Mutating a minibinder against a Cronobacter OmpA family protein

The target is an OmpA family protein from Cronobacter, possibly a single domain of it: MIDRDRNVPFFSSKAPVSLFSSGSARLRPHASAALQPLLLLVNQHPGRRFLIIGHSDNTGSPEVNRQLSVSRAIAVREWLVKTTRRSATQFEVYGSGASDPVASNDSEMGRELNRRVEAIALPVDAMKIRKFDNE

The starting binder is: SEFSDEELKEGFKKLIKKRPKLARIVIKFMLKSKEYREALKRSGVLELAKENYSKEELEELRKVYEKHVKIDEEQ

The predicted pose of the binder on its target:
């Protein structure tokens, strides 16, 4: 096995919330293009588990934002499971609502950056699941 | 683990500084798996978390830890 992740414990990628229909967790018909960075991350790390996190900006109520961000993370996980044929157990979901901004919520540009779904590839499990392909 | 304990600790140290809520979420998720839980303990990341999170935030992590230790014992 040649693993060249250089002992980096975390990898992440993100997709913008614009991949959803407005105010919903329903993926638009063309969402696959916006999801390619997440798909690439998942395909590049076959032995890792992933955390899929929905994020919102600070507009609206905190509980609505949290619930919507959870639903959006679920939709992305379901798309990834279907597209990659990996077990759903390799993906956990979380909705952060507005609690973890990456940019200022005081400008529309910052709010747009905060409206995202993020995927985190976790450190490689010491008991790698796929060590052999013939069982 | 295929990472050294120091590499894992340094990675979390950077993540906690830059994205403390994300780091806590990642720790919470990793606590659900026996191998990750032991790696977090062995590397000193759990001690790092005690230094960086509030009592309420740490209580949430403790509950996840205890729940999943019990689940592992039942399997």
């Amino acid at each position: 096995m040649i693993d060249r992740d250089r002992n980096v414990p975390f990898f992440s990628s993100k997709a913008p919330v614009s991949l959803f229909s407005s105010g919903s967790a329903r993926l638009r018909p063309h969402a696959s293009a916006a999801l390619q960075p997440l798909l690439l991350l998942v395909n590049q790390h076959p032995g890792r588990r992933f955390l899929i996190i929905g994020h919102s900006d600070n507009t609206g109520s905190p509980e609505v934002n949290r619930q919507l961000s959870v639903s959006r993370a679920i939709a992305v996980r379901e798309w990834l499971v279907k597209t990659t044929r990996r077990s759903a157990t390799q993906f956990e979901v979380y909705g952060s609502g507005a609690s973890d901004p990456v940019a200022s919520n005081d400008s529309e540009m910052g709010r747009e950056l905060n409206r995202r779904v993020e995927a985190i590839a976790l450190p490689v499990d010491a008991m790698k699941i796929r060590k052999f392909d013939n069982e | 683990s295929e990472f050294s304990d120091e590499e894992l600790k340094e990675g979390f140290k950077k993540l906690i500084k830059k994205r403390p809520k994300l780091a806590r979420i990642v720790i919470k998720f990793m606590l659900k798996s026996k191998e990750y839980r032991e790696a977090l303990k062995r590397s000193g990341v759990l001690e790092l978390a005690k230094e960086n999170y509030s009592k309420e935030e740490l209580e949430e992590l403790r509950k996840v830890y205890e729940k999943h230790v019990k689940i592992d014992e039942e399997q």

All structures and binding changes here come from a computational model, not from measurement.

The first trial, Y36F, leaves predicted binding about the same. Y36, in the binder's third helix, lies against target L122 and P123 and hydrogen-bonds to the P123 backbone. Phenylalanine lacks the hydroxyl and settles against target V124 as the binder repositions, so that bond seems dispensable. The starting sequence remains the working design.

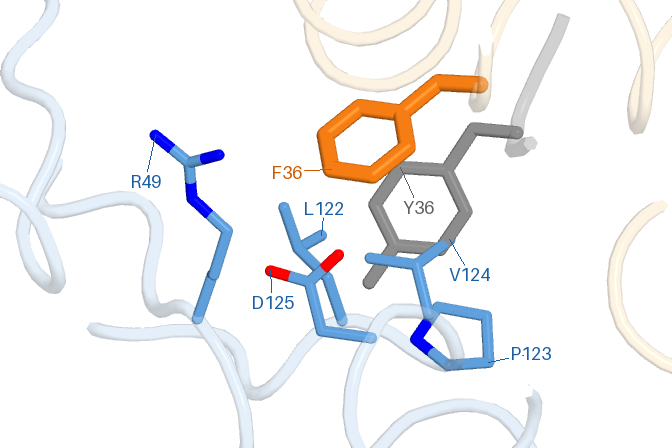
Y36F near target L122, P123 and V124, with the old side chain gray, the new one orange and target residues blue. Only one of the repeated predictions is pictured each time, with dashes for its possible hydrogen bonds; only those that persist from model to model count as bonds in the text.

E35T is expected neither to help nor to hurt. Threonine removes a negative charge from beside target D125 and meets target I129 instead. Relieving repulsion ought to be useful, but the binder also moves, trading contacts along the target's N-terminal stretch, and the mutation is not kept.

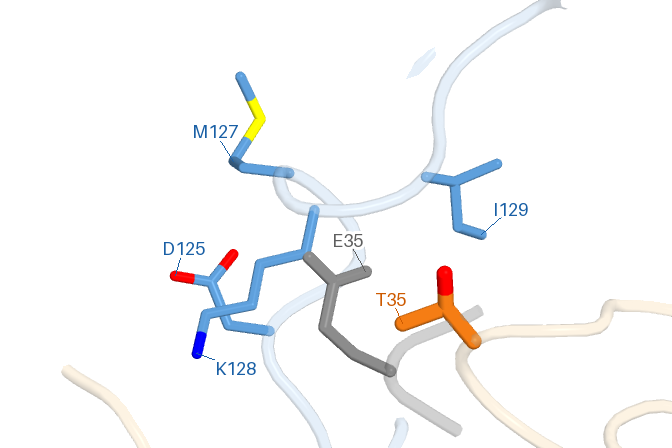
E35T with target D125 and I129.

R19N/K21D/R42N is predicted to weaken binding. R19, in the loop after the binder's first helix, forms salt bridges with target D100 and E118, whereas asparagine manages only a hydrogen bond to D100. K21D puts a negative charge beside that same aspartate, and position 42 has no steady contact either way. Both interface changes plausibly suit this acidic patch poorly, though their effects cannot be separated.

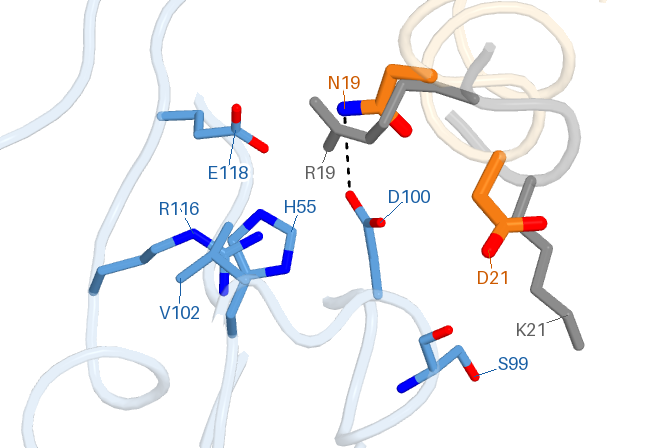
R19N/K21D with target D100, R116 and E118.

With F12L/V26F/E35D, predicted binding hardly changes. The new ring at 26, in the second helix, leaves target F10 for V8, I120, L122 and P123, while the smaller L12 loses F10 and D35 only grazes target R130. Gains and losses may cancel in the shifted complex, and the working design stands.

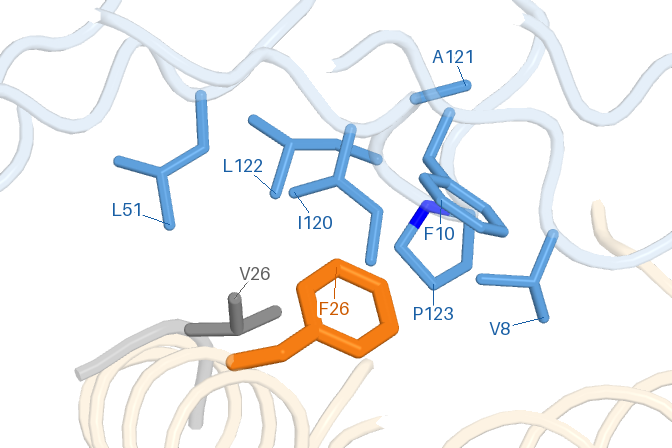
V26F among target F10, I120, L122 and P123.

R19H on its own is expected to hurt. Histidine is shorter than arginine and mostly uncharged, and it gives up the salt bridges to target D100 and E118 for a glancing touch on F10. New hydrophobic contacts elsewhere do not compensate. Those bridges therefore appear valuable, even with the target's own positive R116 close by.

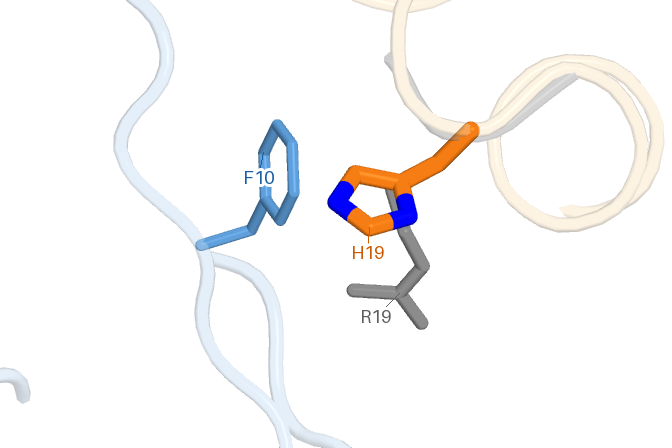
R19H near target F10, with the old binder laid onto the new pose.

L22R/V26I/F29R brings a large predicted loss. All three sit in the second helix. R22 trades target I120 for salt bridges to D5 and E118, and I26 adds I120 to its contact with F10. R29 pairs with target E92, but places a charge against L51 and L122 and near the positive R49. The new salt bridges probably cannot repay the cost of charging a largely hydrophobic face.

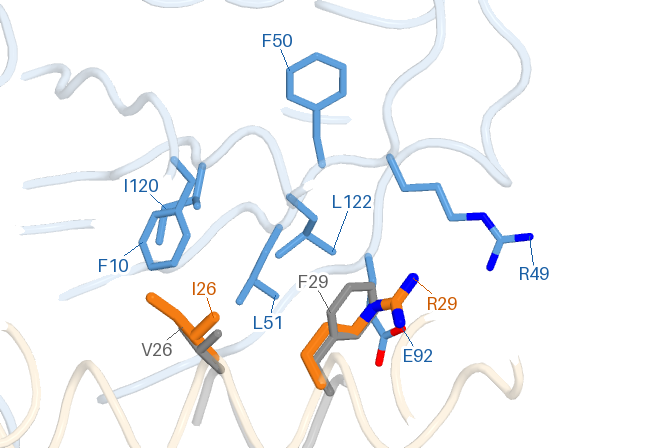
F29R/V26I with target F10, R49, L51, E92 and L122.

L15E makes little predicted difference. This first-helix position exchanges target F10 for F11 as the binder adjusts. That it accepts a charge suggests it is not deeply buried, but the mutation is not carried forward.

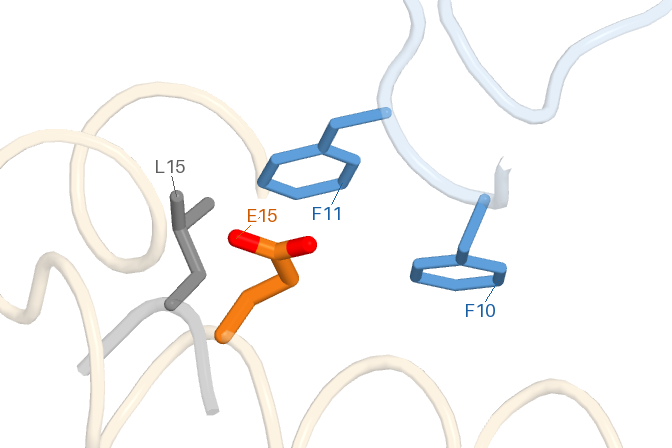
L15E beside target F10 and F11.

S1I/F12M/L22F is expected to be a weaker binder. F22 extends from target I120 to F10, I53 and E118, while M12 loses F10 and the N-terminal I1 scarcely reaches the target. The contacts give no clear cause, but a broader footprint at 22 does not guarantee a better design.

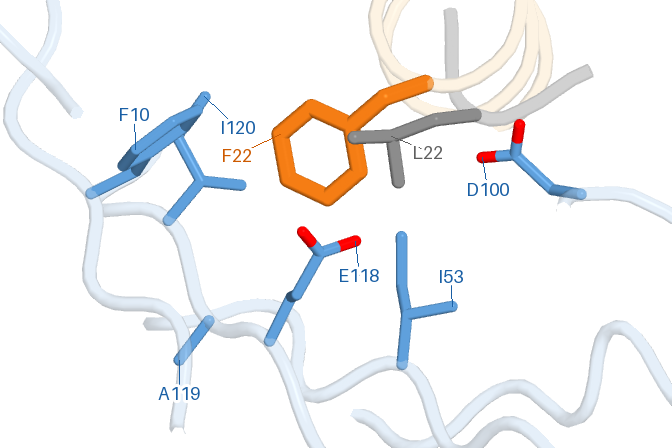
L22F with target F10, I53, E118 and I120.

For E7L, predicted binding is essentially unchanged. Leucine makes firmer contact with target N7 than this first-helix glutamate did, and binder K28 picks up target Y94, but binder F3 comes away from target N7, V8 and P9. The exchange looks even, and E7 stays.

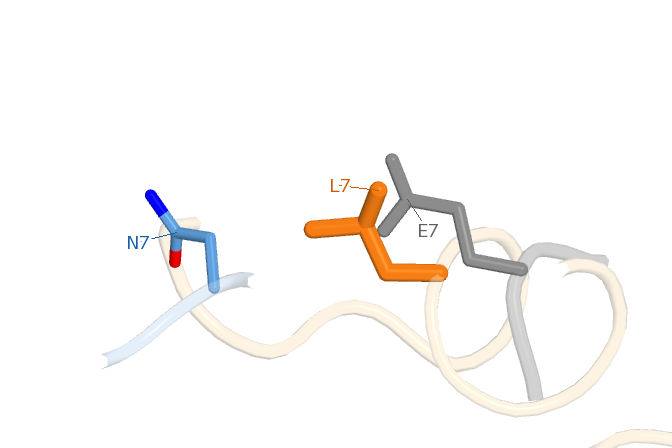
E7L beside target N7.

L22R/V26I/E56K gives a predicted loss. R22 forms a salt bridge to target E118 while staying against I120, I26 touches target F10 and I120, and position 56 lies off the interface. Burying part of an arginine may be the cost. The loss is smaller than with L22R/V26I/F29R, which suggests that replacing F29 did additional harm there.

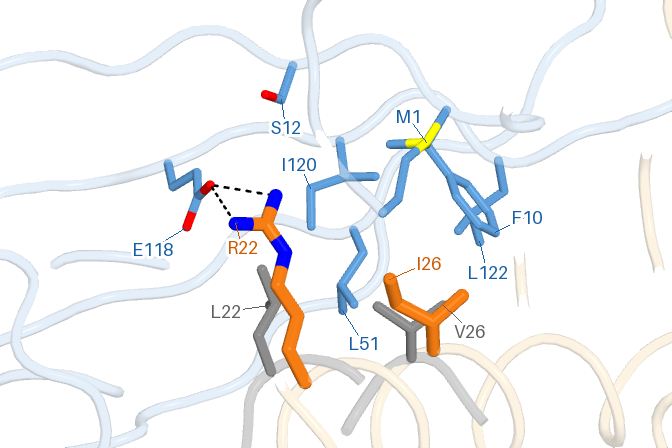
L22R/V26I with target F10, E118 and I120.

S1Y/R19W/E35K is predicted to weaken binding sharply. Tryptophan abandons the salt bridges to target D100 and E118 and only brushes V8. Y1 gains a backbone hydrogen bond to target R48, K35 hardly meets D125, and binder F3 slips off target N7, V8 and P9. Given R19H, losing the arginine is a likely contributor.

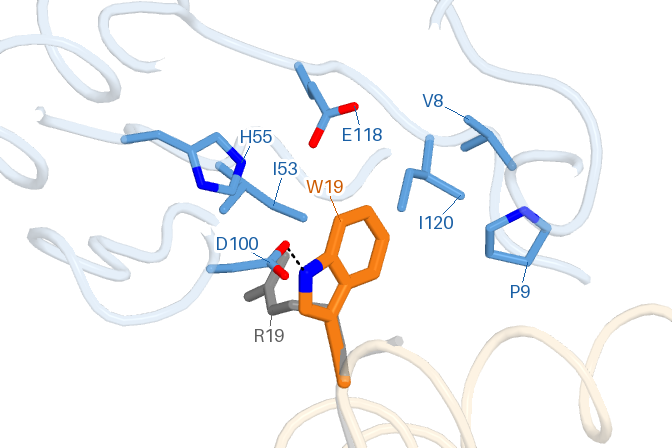
R19W with target V8, D100 and E118, the old binder laid onto the new pose.

S33F is expected to help. In the loop after the second helix, serine barely reaches target R49, whereas phenylalanine rests against it. An aromatic ring suits arginine, whose flat charged end and aliphatic stem both offer surface. The binder also resettles, bringing its F12 and L15 onto target P9 and its K14 onto N7, so the gain may not be purely local. This becomes the working design.

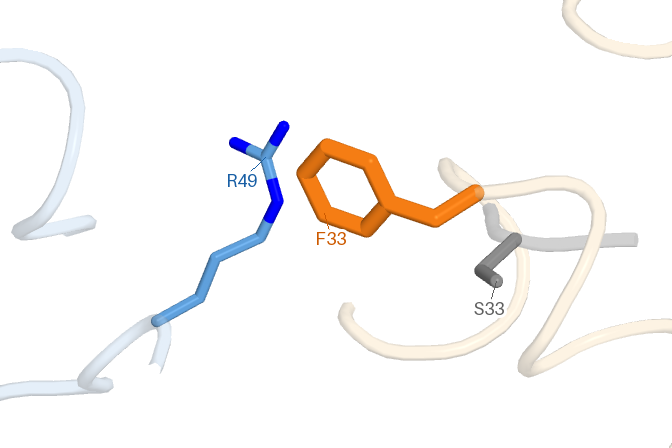
S33F beside target R49.

On that background, S1M/F3Y/L22R is expected to be a much weaker binder. M1 meets target F11, and Y3 hydrogen-bonds to target R48 and the backbone of P9 and F10. R22 again bridges to E118 while lying against I120. The added bonds do not explain a loss, but L22R is common to this and earlier weakened variants, making it the main suspect.

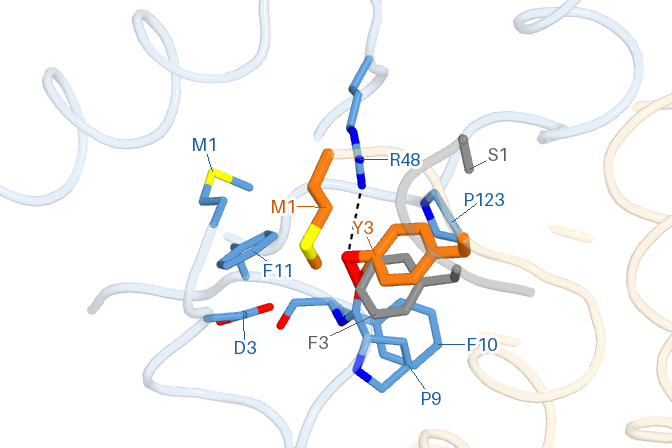
F3Y/S1M with target P9, F10, F11 and R48.

With S1V/F29M/F33L, predicted binding is weaker. Of the target residues around F29, namely F50, L51, E92 and L122, methionine retains only L51. L33 nearly loses R49, and V1 makes no steady contact. The side chains stay hydrophobic, so the broad aromatic surface is probably what is missed.

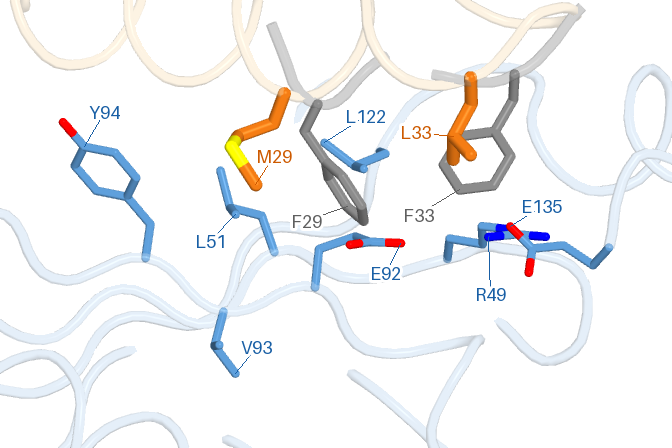
F29M/F33L with target R49, L51, E92 and L122.

I25R/V26M/F29D is expected to hurt badly. The model finds no reliable placement for this variant, so its contacts cannot be read. The original residues cover target Y94, F10 and the patch around L51. Introducing charges here, with D29 likely facing target E92, plausibly disrupts the hydrophobic core of the interface.

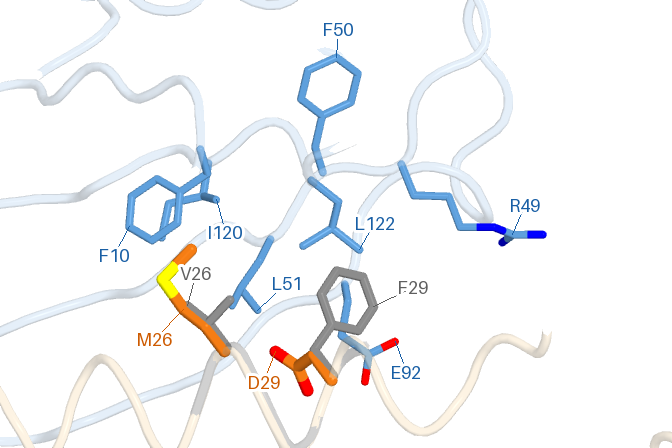
V26M/F29D near target F10, L51 and E92, with the variant laid onto the earlier design's pose.

I25V is predicted to be neutral. Valine is one carbon smaller but still reaches target Y94, which seems to be enough. The working design keeps isoleucine.

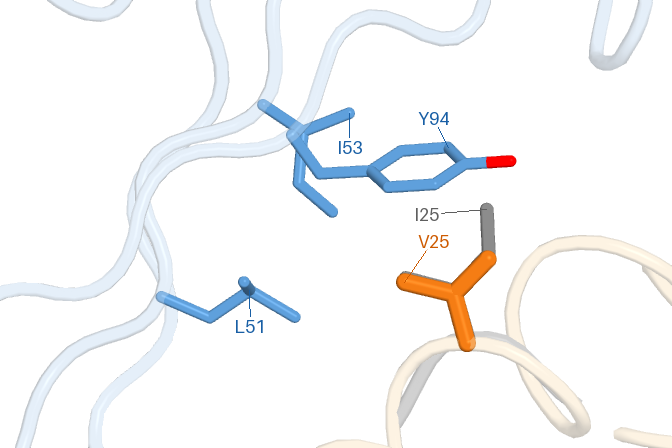
I25V with target L51, I53 and Y94.

S1M/F3Y/Y36H is a predicted gain. H36 keeps target L122 and adds V124, hydrogen-bonding to its backbone, a job that suits a compact polar ring. Y3 stays against target P9, F10 and P123, M1 has no steady contact, and binder F33 and E35 gain target E92 and I129. No mutation can be credited alone, but S1M/F3Y also accompanied L22R, which strengthens the case against that arginine. All three join the working design.

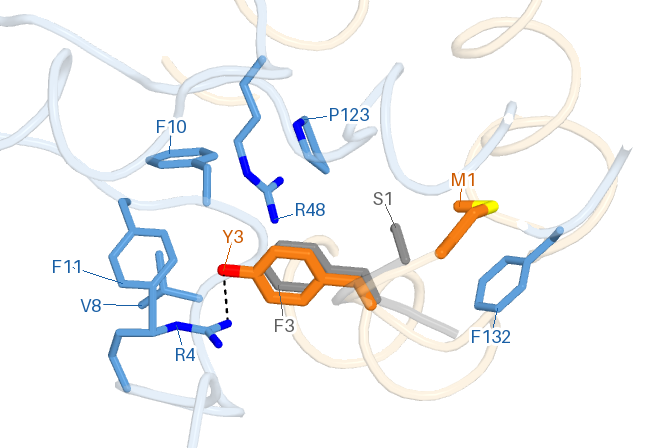
F3Y/S1M with target F10, R48 and P123.

L8W is predicted to weaken binding greatly. Tryptophan keeps this first-helix position on target P123 and adds A126, but binder Y3 loses target F10, and binder F33 and E35 lose their newly gained contacts. The bulky ring may unsettle its neighbours, and L8 is retained.

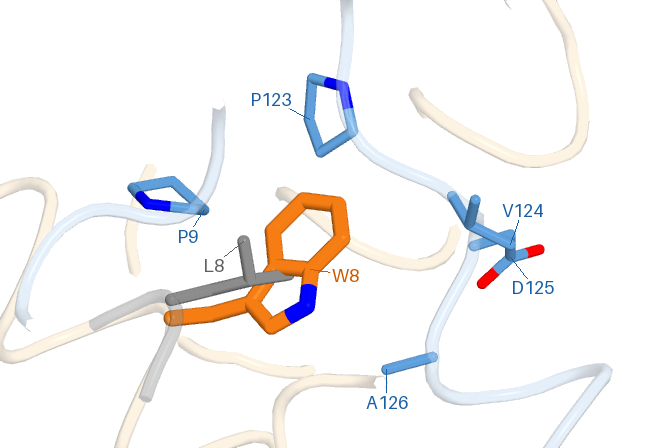
L8W with target P123 and A126.

The best design carries S1M/F3Y/S33F/Y36H and is expected to be a much stronger binder than the start: MEYSDEELKEGFKKLIKKRPKLARIVIKFMLKFKEHREALKRSGVLELAKENYSKEELEELRKVYEKHVKIDEEQ

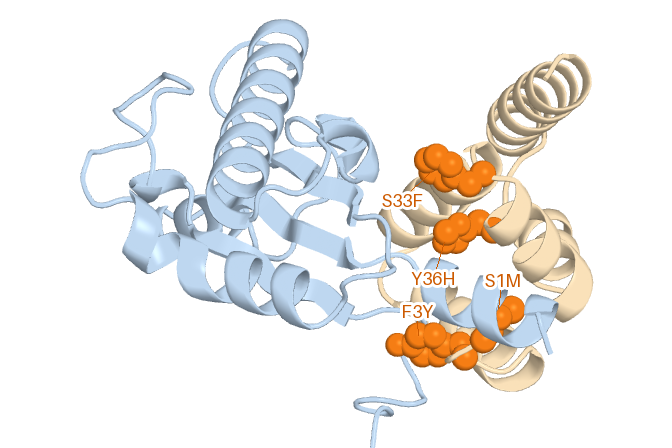
The final complex, target pale blue and binder pale orange, with side chains that differ from the start as orange spheres.

For this target, the predictions favor a hydrophobic second helix laid across F10, L51, Y94 and I120. On the binder, that means leucine at 22, isoleucine or valine at 25, a hydrophobic residue at 26 and phenylalanine at 29. They also favor an aromatic ring at 33 against target R49, and arginine at 19 bridging to target D100 and E118. Binder K32 pairs with target E92, though it is never varied.

Around target P9 and P123, the favored design has an aromatic residue at 3 and leucine at 8, with histidine at 36 reaching the target's V124 backbone, although the histidine's own contribution is uncertain. Binder positions 7, 15 and 35 appear tolerant. The predictions argue against charges on the second helix's hydrophobic face, even when they make salt bridges, against replacing R19 or shrinking the rings at 29 and 33, and against tryptophan at 8.